The target is a 4'-phosphopantetheinyl transferase family protein from an unclassified Aquirufa, possibly a single domain of it.

Target sequence: MPEISSCLSQHSHDTFVKIWKIDETADFFHKFPDSWSMPPIQAHLQANKYLESMAARYCLWELMKSQKLTDFDLQQDDRQRPFLLHPEWHISISHSYPFAAACLSKKLRTGIDIEKIGRNVEQVAPRFLNSFELAQWKGDPMKLTLAWSAKESIYKAWRKPGLSLQKEIHLVINHNQIQGKVLQNDVVEVRFEIHDDFLLTLVNH

Starting binder: MRRDVYEVEAPPGQSDEALLVAWARRNGLDPSTADVFRFDDELVFVIVEEGVQLTLSPIAPDSGRYRIVMER

A model of the two together, with the target as the first chain:
């Protein structure tokens, strides 16, 4: 099934999520305006990366249409992170081939992250985990992938240049709950879903 | 473990990801199989099939000059 159902959208009236498993061509996904920002042209050298970028923008476009926001263009900041220039609406997109996701949120900044299960996260775990986190989750690929995704969602929602995943975001992962402590004093709930071949995290801040 | 360090200069308008893709290809690696991770101003390619990790970081802010660390 191309579109994948998510419970995260249903949990909040002001938050909308669309998830897609790609089996279409880029032409199918190119429904958004040509004025929207796109990755640099060299991204074509990695065909799946271009396709997943298109699919994520398609997901966002469909959400924006549903909320009558079609007059606003997707832009990129100096870190190539997409944003919407709007006083109330915030967006986030994420992709990990063959999966793409978008989030549209009213009033709260948002960070969404989607991860194909099986990525080689363990090799980079020491770069984004502190020593307590690494000791807890070393050798557990699912927990490592979940922790990576959680920190990515927090990072995107905070929109603070230079925020250190390793040093300034601390996670507590319990049964069905993830809590992040950011910059000593900020606490956030990370919502998540684990599926057979991917996982998804969402932060509203 | 072998660690090699290179310095490279980005052509005008080239993104850091495109720079690392091109560099990897010129050095006989297949970046299409890389797992890619971004850490603020660092870009990391993990290419398990090649047994290689590449880290690209700026030498100085906005200089267009980068350091590539290759670990294998």

All structures and effects described here were computed, and none was confirmed by experiment.

## Step 1: F37H

The mutation F37H caused a large fall in predicted affinity. Phe37, on the binder's second strand, had packed against the target's Arg119, Asn120, Val121, Val124 and Trp148, whereas the histidine variant could not be placed with confidence. A smaller, more polar ring probably suited this largely nonpolar site poorly. The starting design remained the parent, the design on which further mutations were made.

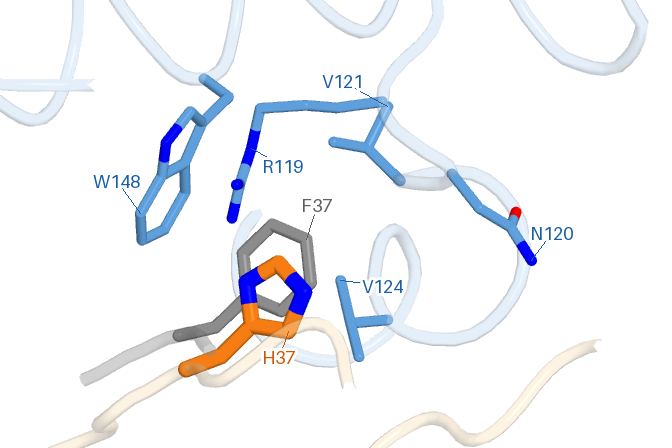
F37H beside target residues Arg119, Asn120, Val121, Val124 and Trp148, with the old side chain in gray, the new one in orange and the target's residues in blue. Dashes in these pictures mark polar contacts in a single prediction; the text goes by what most predictions agree on, which may be fewer bonds.

## Step 2: P31G

With P31G, predicted affinity stayed about level. Pro31, in a binder loop, had only grazed the target's Gln46, and glycine made no consistent contact. Neither that touch nor the rigidity of proline seemed to matter much, and the parent was kept.

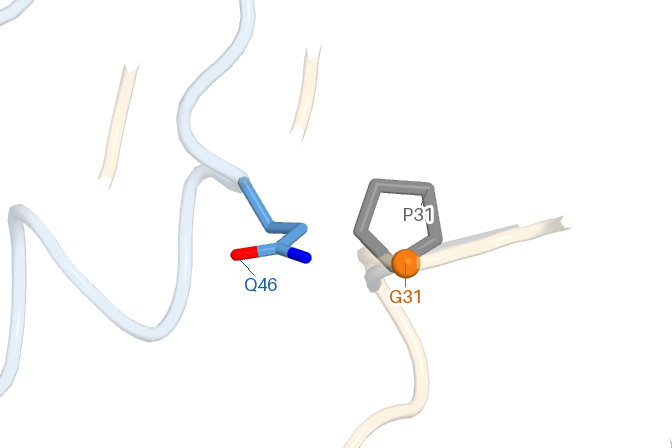
P31G near the target's Gln46.

## Step 3: F37M

The predicted effect of F37M was strongly negative, and it was discarded. The packing of Phe37 against the target's Val121, Val124, Trp148 and their neighbours gave way to an uncertain binding mode. Methionine is nonpolar but flexible, so the result suggested that the site needed the broad, rigid face of a phenyl ring as well as hydrophobicity.

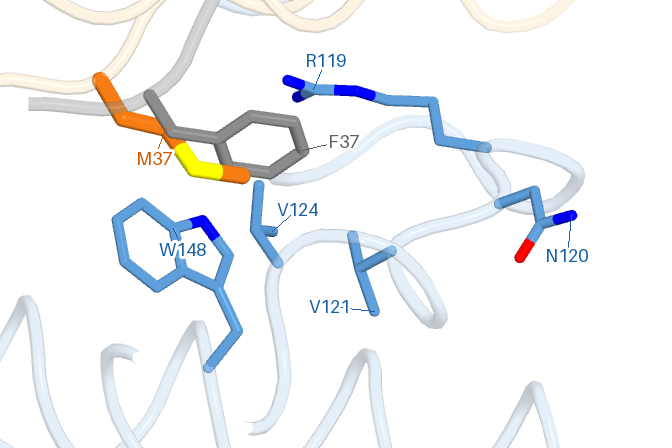
F37M with target residues Arg119, Asn120, Val121, Val124 and Trp148.

## Step 4: E42R

Predicted affinity fell sharply with E42R. Glu42, on the binder's third strand, had formed a salt bridge with the target's Arg127, and the variant had no reliable placement. Reversing the charge presumably turned an attraction into a repulsion, so the glutamate stayed.

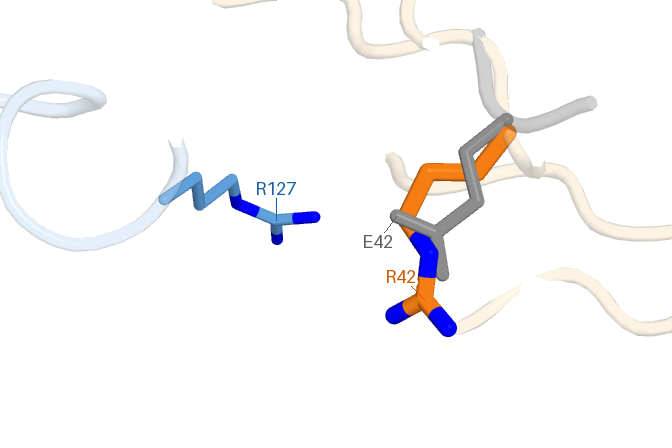
E42R, laid onto the parent's pose, beside the target's Arg127.

## Step 5: E17Y

E17Y had a neutral predicted effect and was not retained. Glu17, in the binder's first helix, had brushed the target's Lys49, and tyrosine brushed both Lys49 and Gln46. Elsewhere the binder's Val46 gained packing on the target's Asn120. The aromatic ring apparently found too little surface at this edge to be useful.

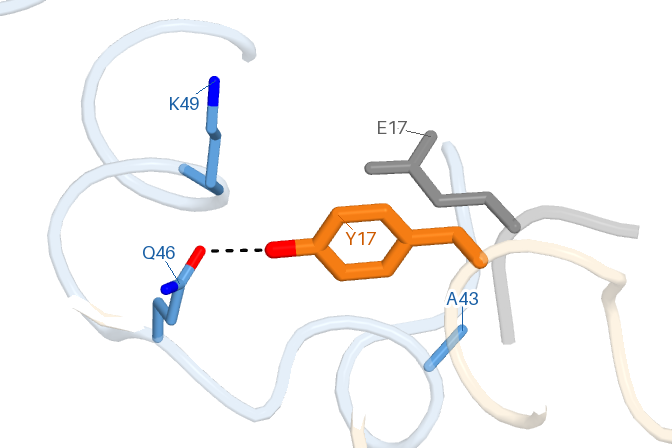
E17Y with the target's Ala43, Gln46 and Lys49.

## Step 6: V36I

The mutation V36I left predicted affinity essentially unchanged. Valine and isoleucine at this second-strand position both made a hydrogen bond to the target's Arg119 through their own backbone. Such a bond depends little on the side chain, which probably explained why an extra methyl group added nothing. Val36 was kept.

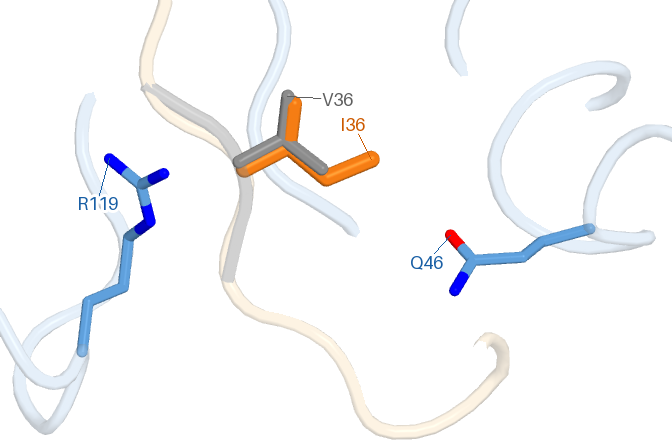
V36I with the target's Gln46 and Arg119.

## Step 7: D40S

For D40S, the predicted effect was negligible, and the parent stood. Asp40, in a binder loop, had made a salt bridge with the target's Arg79, hydrogen-bonded to Tyr155 and to the backbone of Gly162, and packed on that glycine. Serine kept only a faint touch on Gly162, while the binder's Val44 and Val46 gained packing on the target's Val124 and Asn120, respectively. Either those gains offset the loss, or the polar contacts had been worth little, as is common where water competes for them.

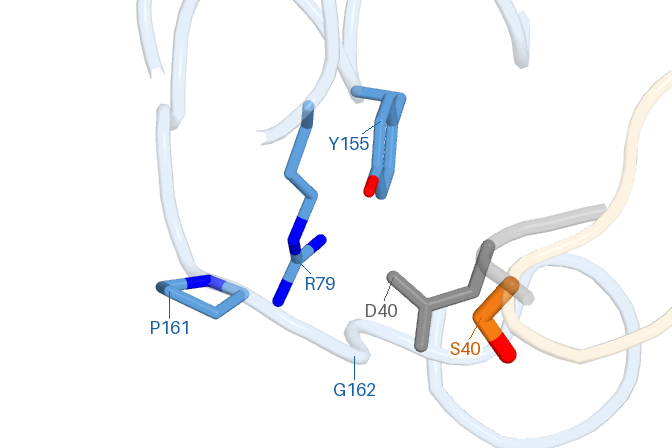
D40S with the target's Arg79, Tyr155, Pro161 and Gly162.

## Step 8: F37Y

F37Y lowered predicted affinity, though less severely than the earlier substitutions there. Tyrosine kept the packing on the target's Arg119, Val121, Val124 and Trp148 and added hydrogen bonds to the backbone of Asn120 and Val121. However, the binder's Phe39 lost its packing on the target's Leu165, and the binder's Asp40 lost its bonds to Arg79 and the Gly162 backbone. Accommodating the hydroxyl may have displaced the strand. Phenylalanine was retained.

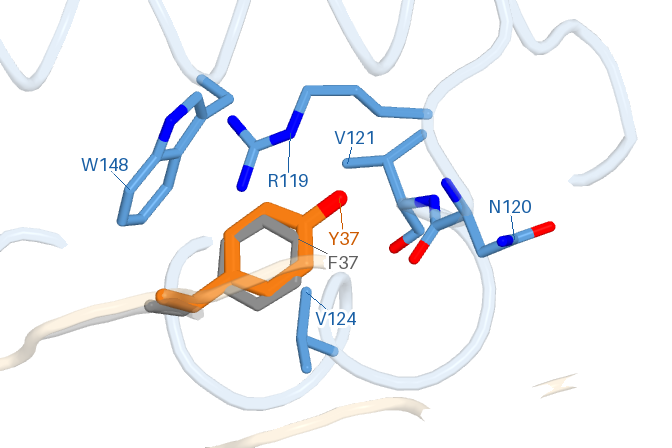
F37Y with target residues Arg119, Asn120, Val121, Val124 and Trp148.

## Step 9: Q53I

Predicted affinity rose with Q53I. Gln53, on the binder's fourth strand, had made only marginal contact with Gln123 and Arg127 on a target helix. Isoleucine packed against Gln123, and the binder's Val44 gained packing on the target's Val124. A branched, nonpolar side chain suits a strand and can rest on the methylene groups of a glutamine, which plausibly tightened the fit of sheet against helix. This variant became the parent.

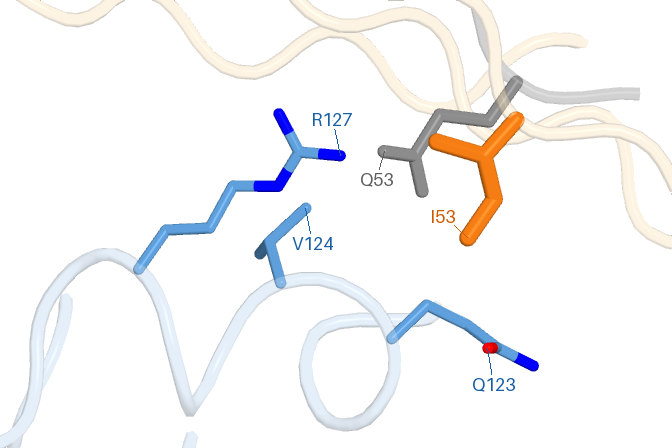
Q53I with the target's Gln123, Val124 and Arg127.

## Step 10: E71D

E71D made no appreciable difference to predicted affinity and was set aside. Glu71, on the binder's fifth strand, had formed a salt bridge with the target's Arg127, but the shorter aspartate held no lasting contact. This bridge appeared dispensable, perhaps because the binder's Glu42 already offered the arginine a countercharge.

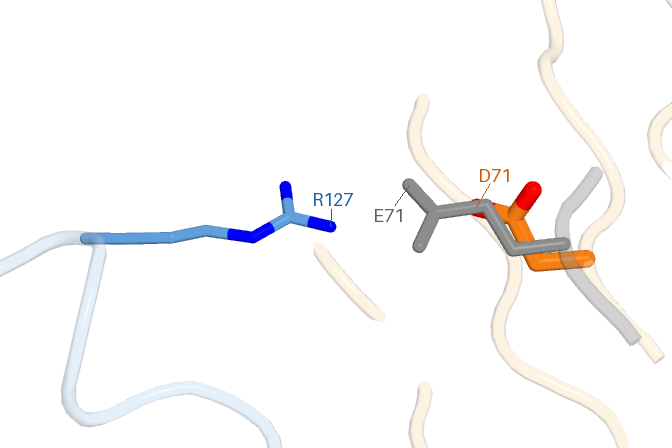
E71D near the target's Arg127.

## Step 11: F39I

The predicted effect of F39I was positive. In the parent, second-strand Phe39 had packed on the target's Arg127, Phe128, Trp148 and Leu165. Isoleucine gave up Leu165, kept the others and picked up Val124, so a compact side chain may have seated better against the helix. The binder's Asp40 lost its hydrogen bonds to the target's Tyr155 and Gly162, further suggesting that they were expendable. The parent now carried Q53I/F39I.

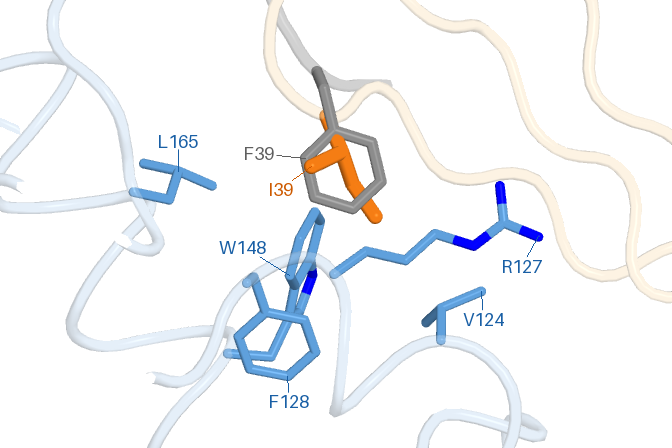
F39I with target residues Val124, Arg127, Phe128, Trp148 and Leu165.

## Step 12: S15T

After S15T, predicted affinity was much as before. Ser15, in a binder loop, had no persistent contact with the target, and threonine just reached the target's Gln42 and Gln80. Such glancing contacts probably buried too little surface to count, and the mutation was not adopted.

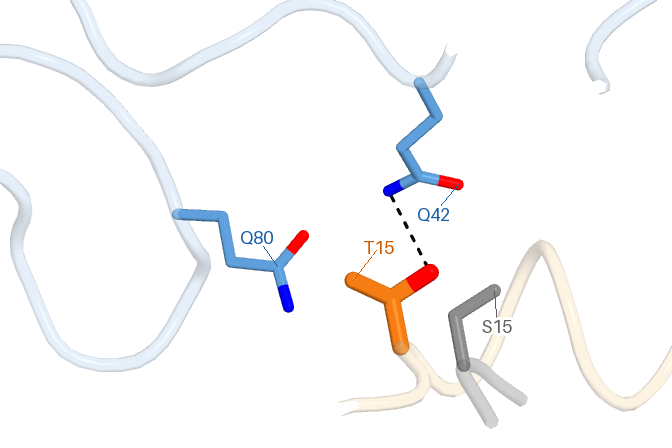
S15T near the target's Gln42 and Gln80.

## Step 13: D35P

Predicted affinity fell with D35P, and the parent was kept. Asp35, on the binder's second strand, had packed and formed a salt bridge with the target's Arg119, and had hydrogen-bonded to the side chain and backbone of Asn120. Proline, with neither a charge nor a backbone NH, only skimmed those residues. The binder's Phe37 also lost its packing on Asn120. A new bond from the backbone of binder Asp40 to the target's Arg79 apparently could not make up for these losses.

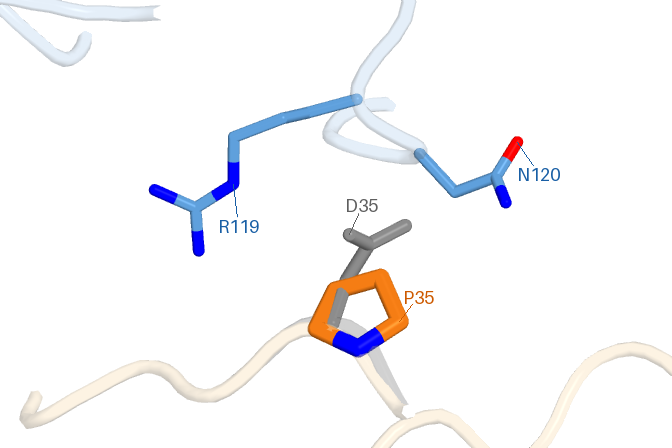
D35P with the target's Arg119 and Asn120.

## Step 14: A22E

The mutation A22E was neutral in its predicted effect and was dropped. Neither alanine nor glutamate at this position in the binder's first helix made steady contact with the target. The binder's Ala18 and Val21 gained packing on the target's Gln42 and His44, respectively, without evident benefit.

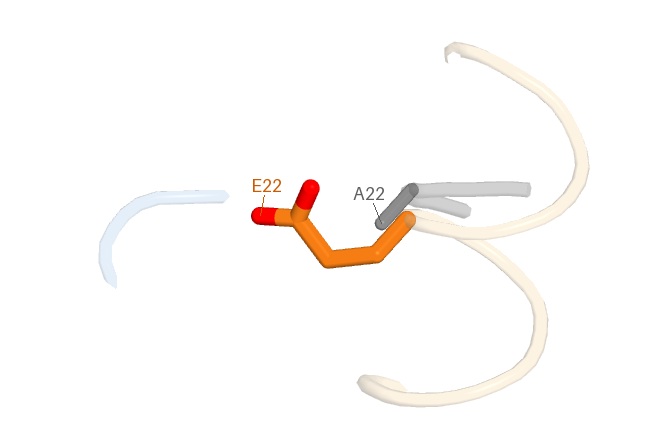
A22E, with no target residue close enough to be drawn.

## Step 15: D35R

D35R had a large negative predicted effect. Arginine still packed on the target's Arg119, but the aspartate's salt bridge and its hydrogen bonds to Asn120 were gone. The binder's Phe37 and Val48 also lost their packing on Asn120, and its Ile39 lost the target's Phe128. Like proline, arginine removed the polar anchor, and placing a positive charge beside Arg119 probably accounted for the steeper fall. Asp35 stayed.

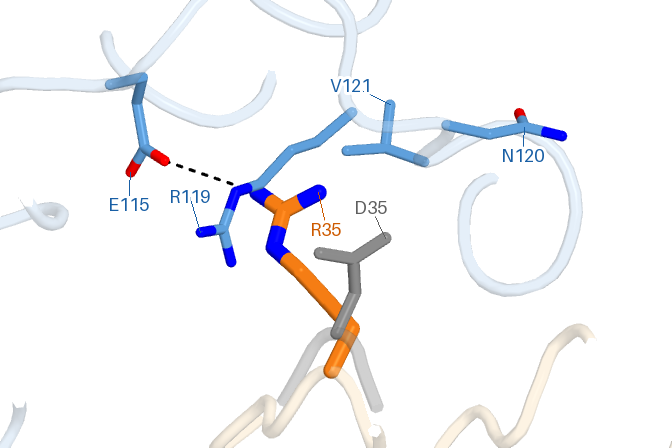
D35R with the target's Glu115, Arg119, Asn120 and Val121.

## Step 16: R25E

Predicted affinity held roughly steady with R25E, so the parent was unchanged. Arg25, in the binder's first helix, had hydrogen-bonded to the backbone of the target's His44, while glutamate packed on Leu45 instead. Tolerance of a charge reversal suggested that this target loop asked little of the position.

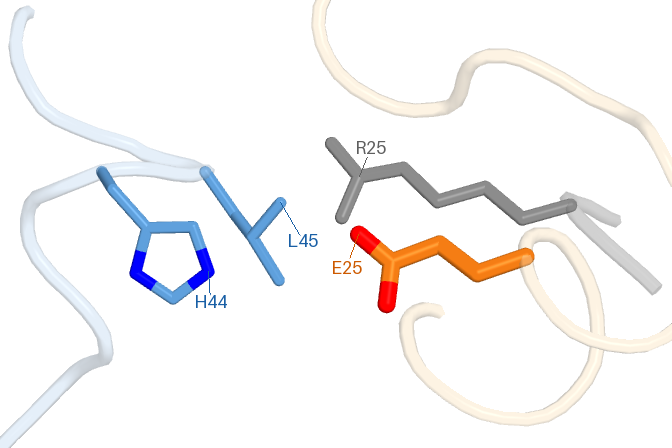
R25E with the target's His44 and Leu45.

## Step 17: I39W

With I39W, predicted affinity fell steeply, and the mutation was rejected. Like isoleucine, tryptophan packed on the target's Val124, Arg127 and Trp148, but it exchanged Phe128 for Leu165. The binder's Val44 also lost its packing on Arg127. The bulky indole may have propped the sheet away from the helix, consistent with a preference for isoleucine over phenylalanine and for phenylalanine over tryptophan.

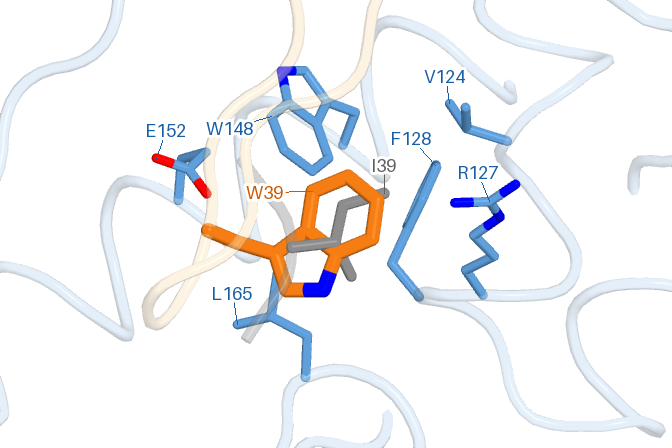
I39W with target residues Val124, Arg127, Phe128, Trp148, Glu152 and Leu165.

## The resulting design

The best design carried Q53I/F39I. Its predicted affinity was far higher than that of the starting binder, and its interface was modelled with confidence.

Final binder: MRRDVYEVEAPPGQSDEALLVAWARRNGLDPSTADVFRIDDELVFVIVEEGVILTLSPIAPDSGRYRIVMER

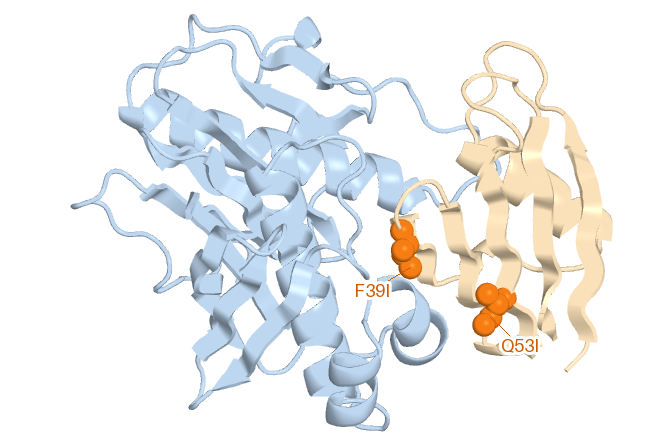
The whole final complex, with the target in pale blue, the binder in pale orange and the side chains that differ from the start as orange spheres.

## What the target asks of a binder

The predictions favored a binder sheet laid against the target's Arg119–Asn120 loop, the helix from Val121 to Phe128, and Trp148. At its centre they favored phenylalanine at binder position 37, where histidine, methionine and tyrosine all scored worse, and a compact, branched, nonpolar residue at 39. Isoleucine at 53 extended the packing onto the target's Gln123. The binder's Val44, Val46, Val48 and Thr55 also lined this surface, but were never varied.

Acidic side chains were favored at binder position 35, facing the target's Arg119 and Asn120, and at 42, facing Arg127, although position 42 was tested only by charge reversal. The predictions argued against arginine at either position, proline at 35 and tryptophan at 39. They were largely indifferent to the mutations tried at binder positions 15, 17, 22, 25, 31, 36, 40 and 71, even where a salt bridge was lost. What they favored was a close nonpolar fit in the middle, flanked by carboxylates paired with the target's arginines.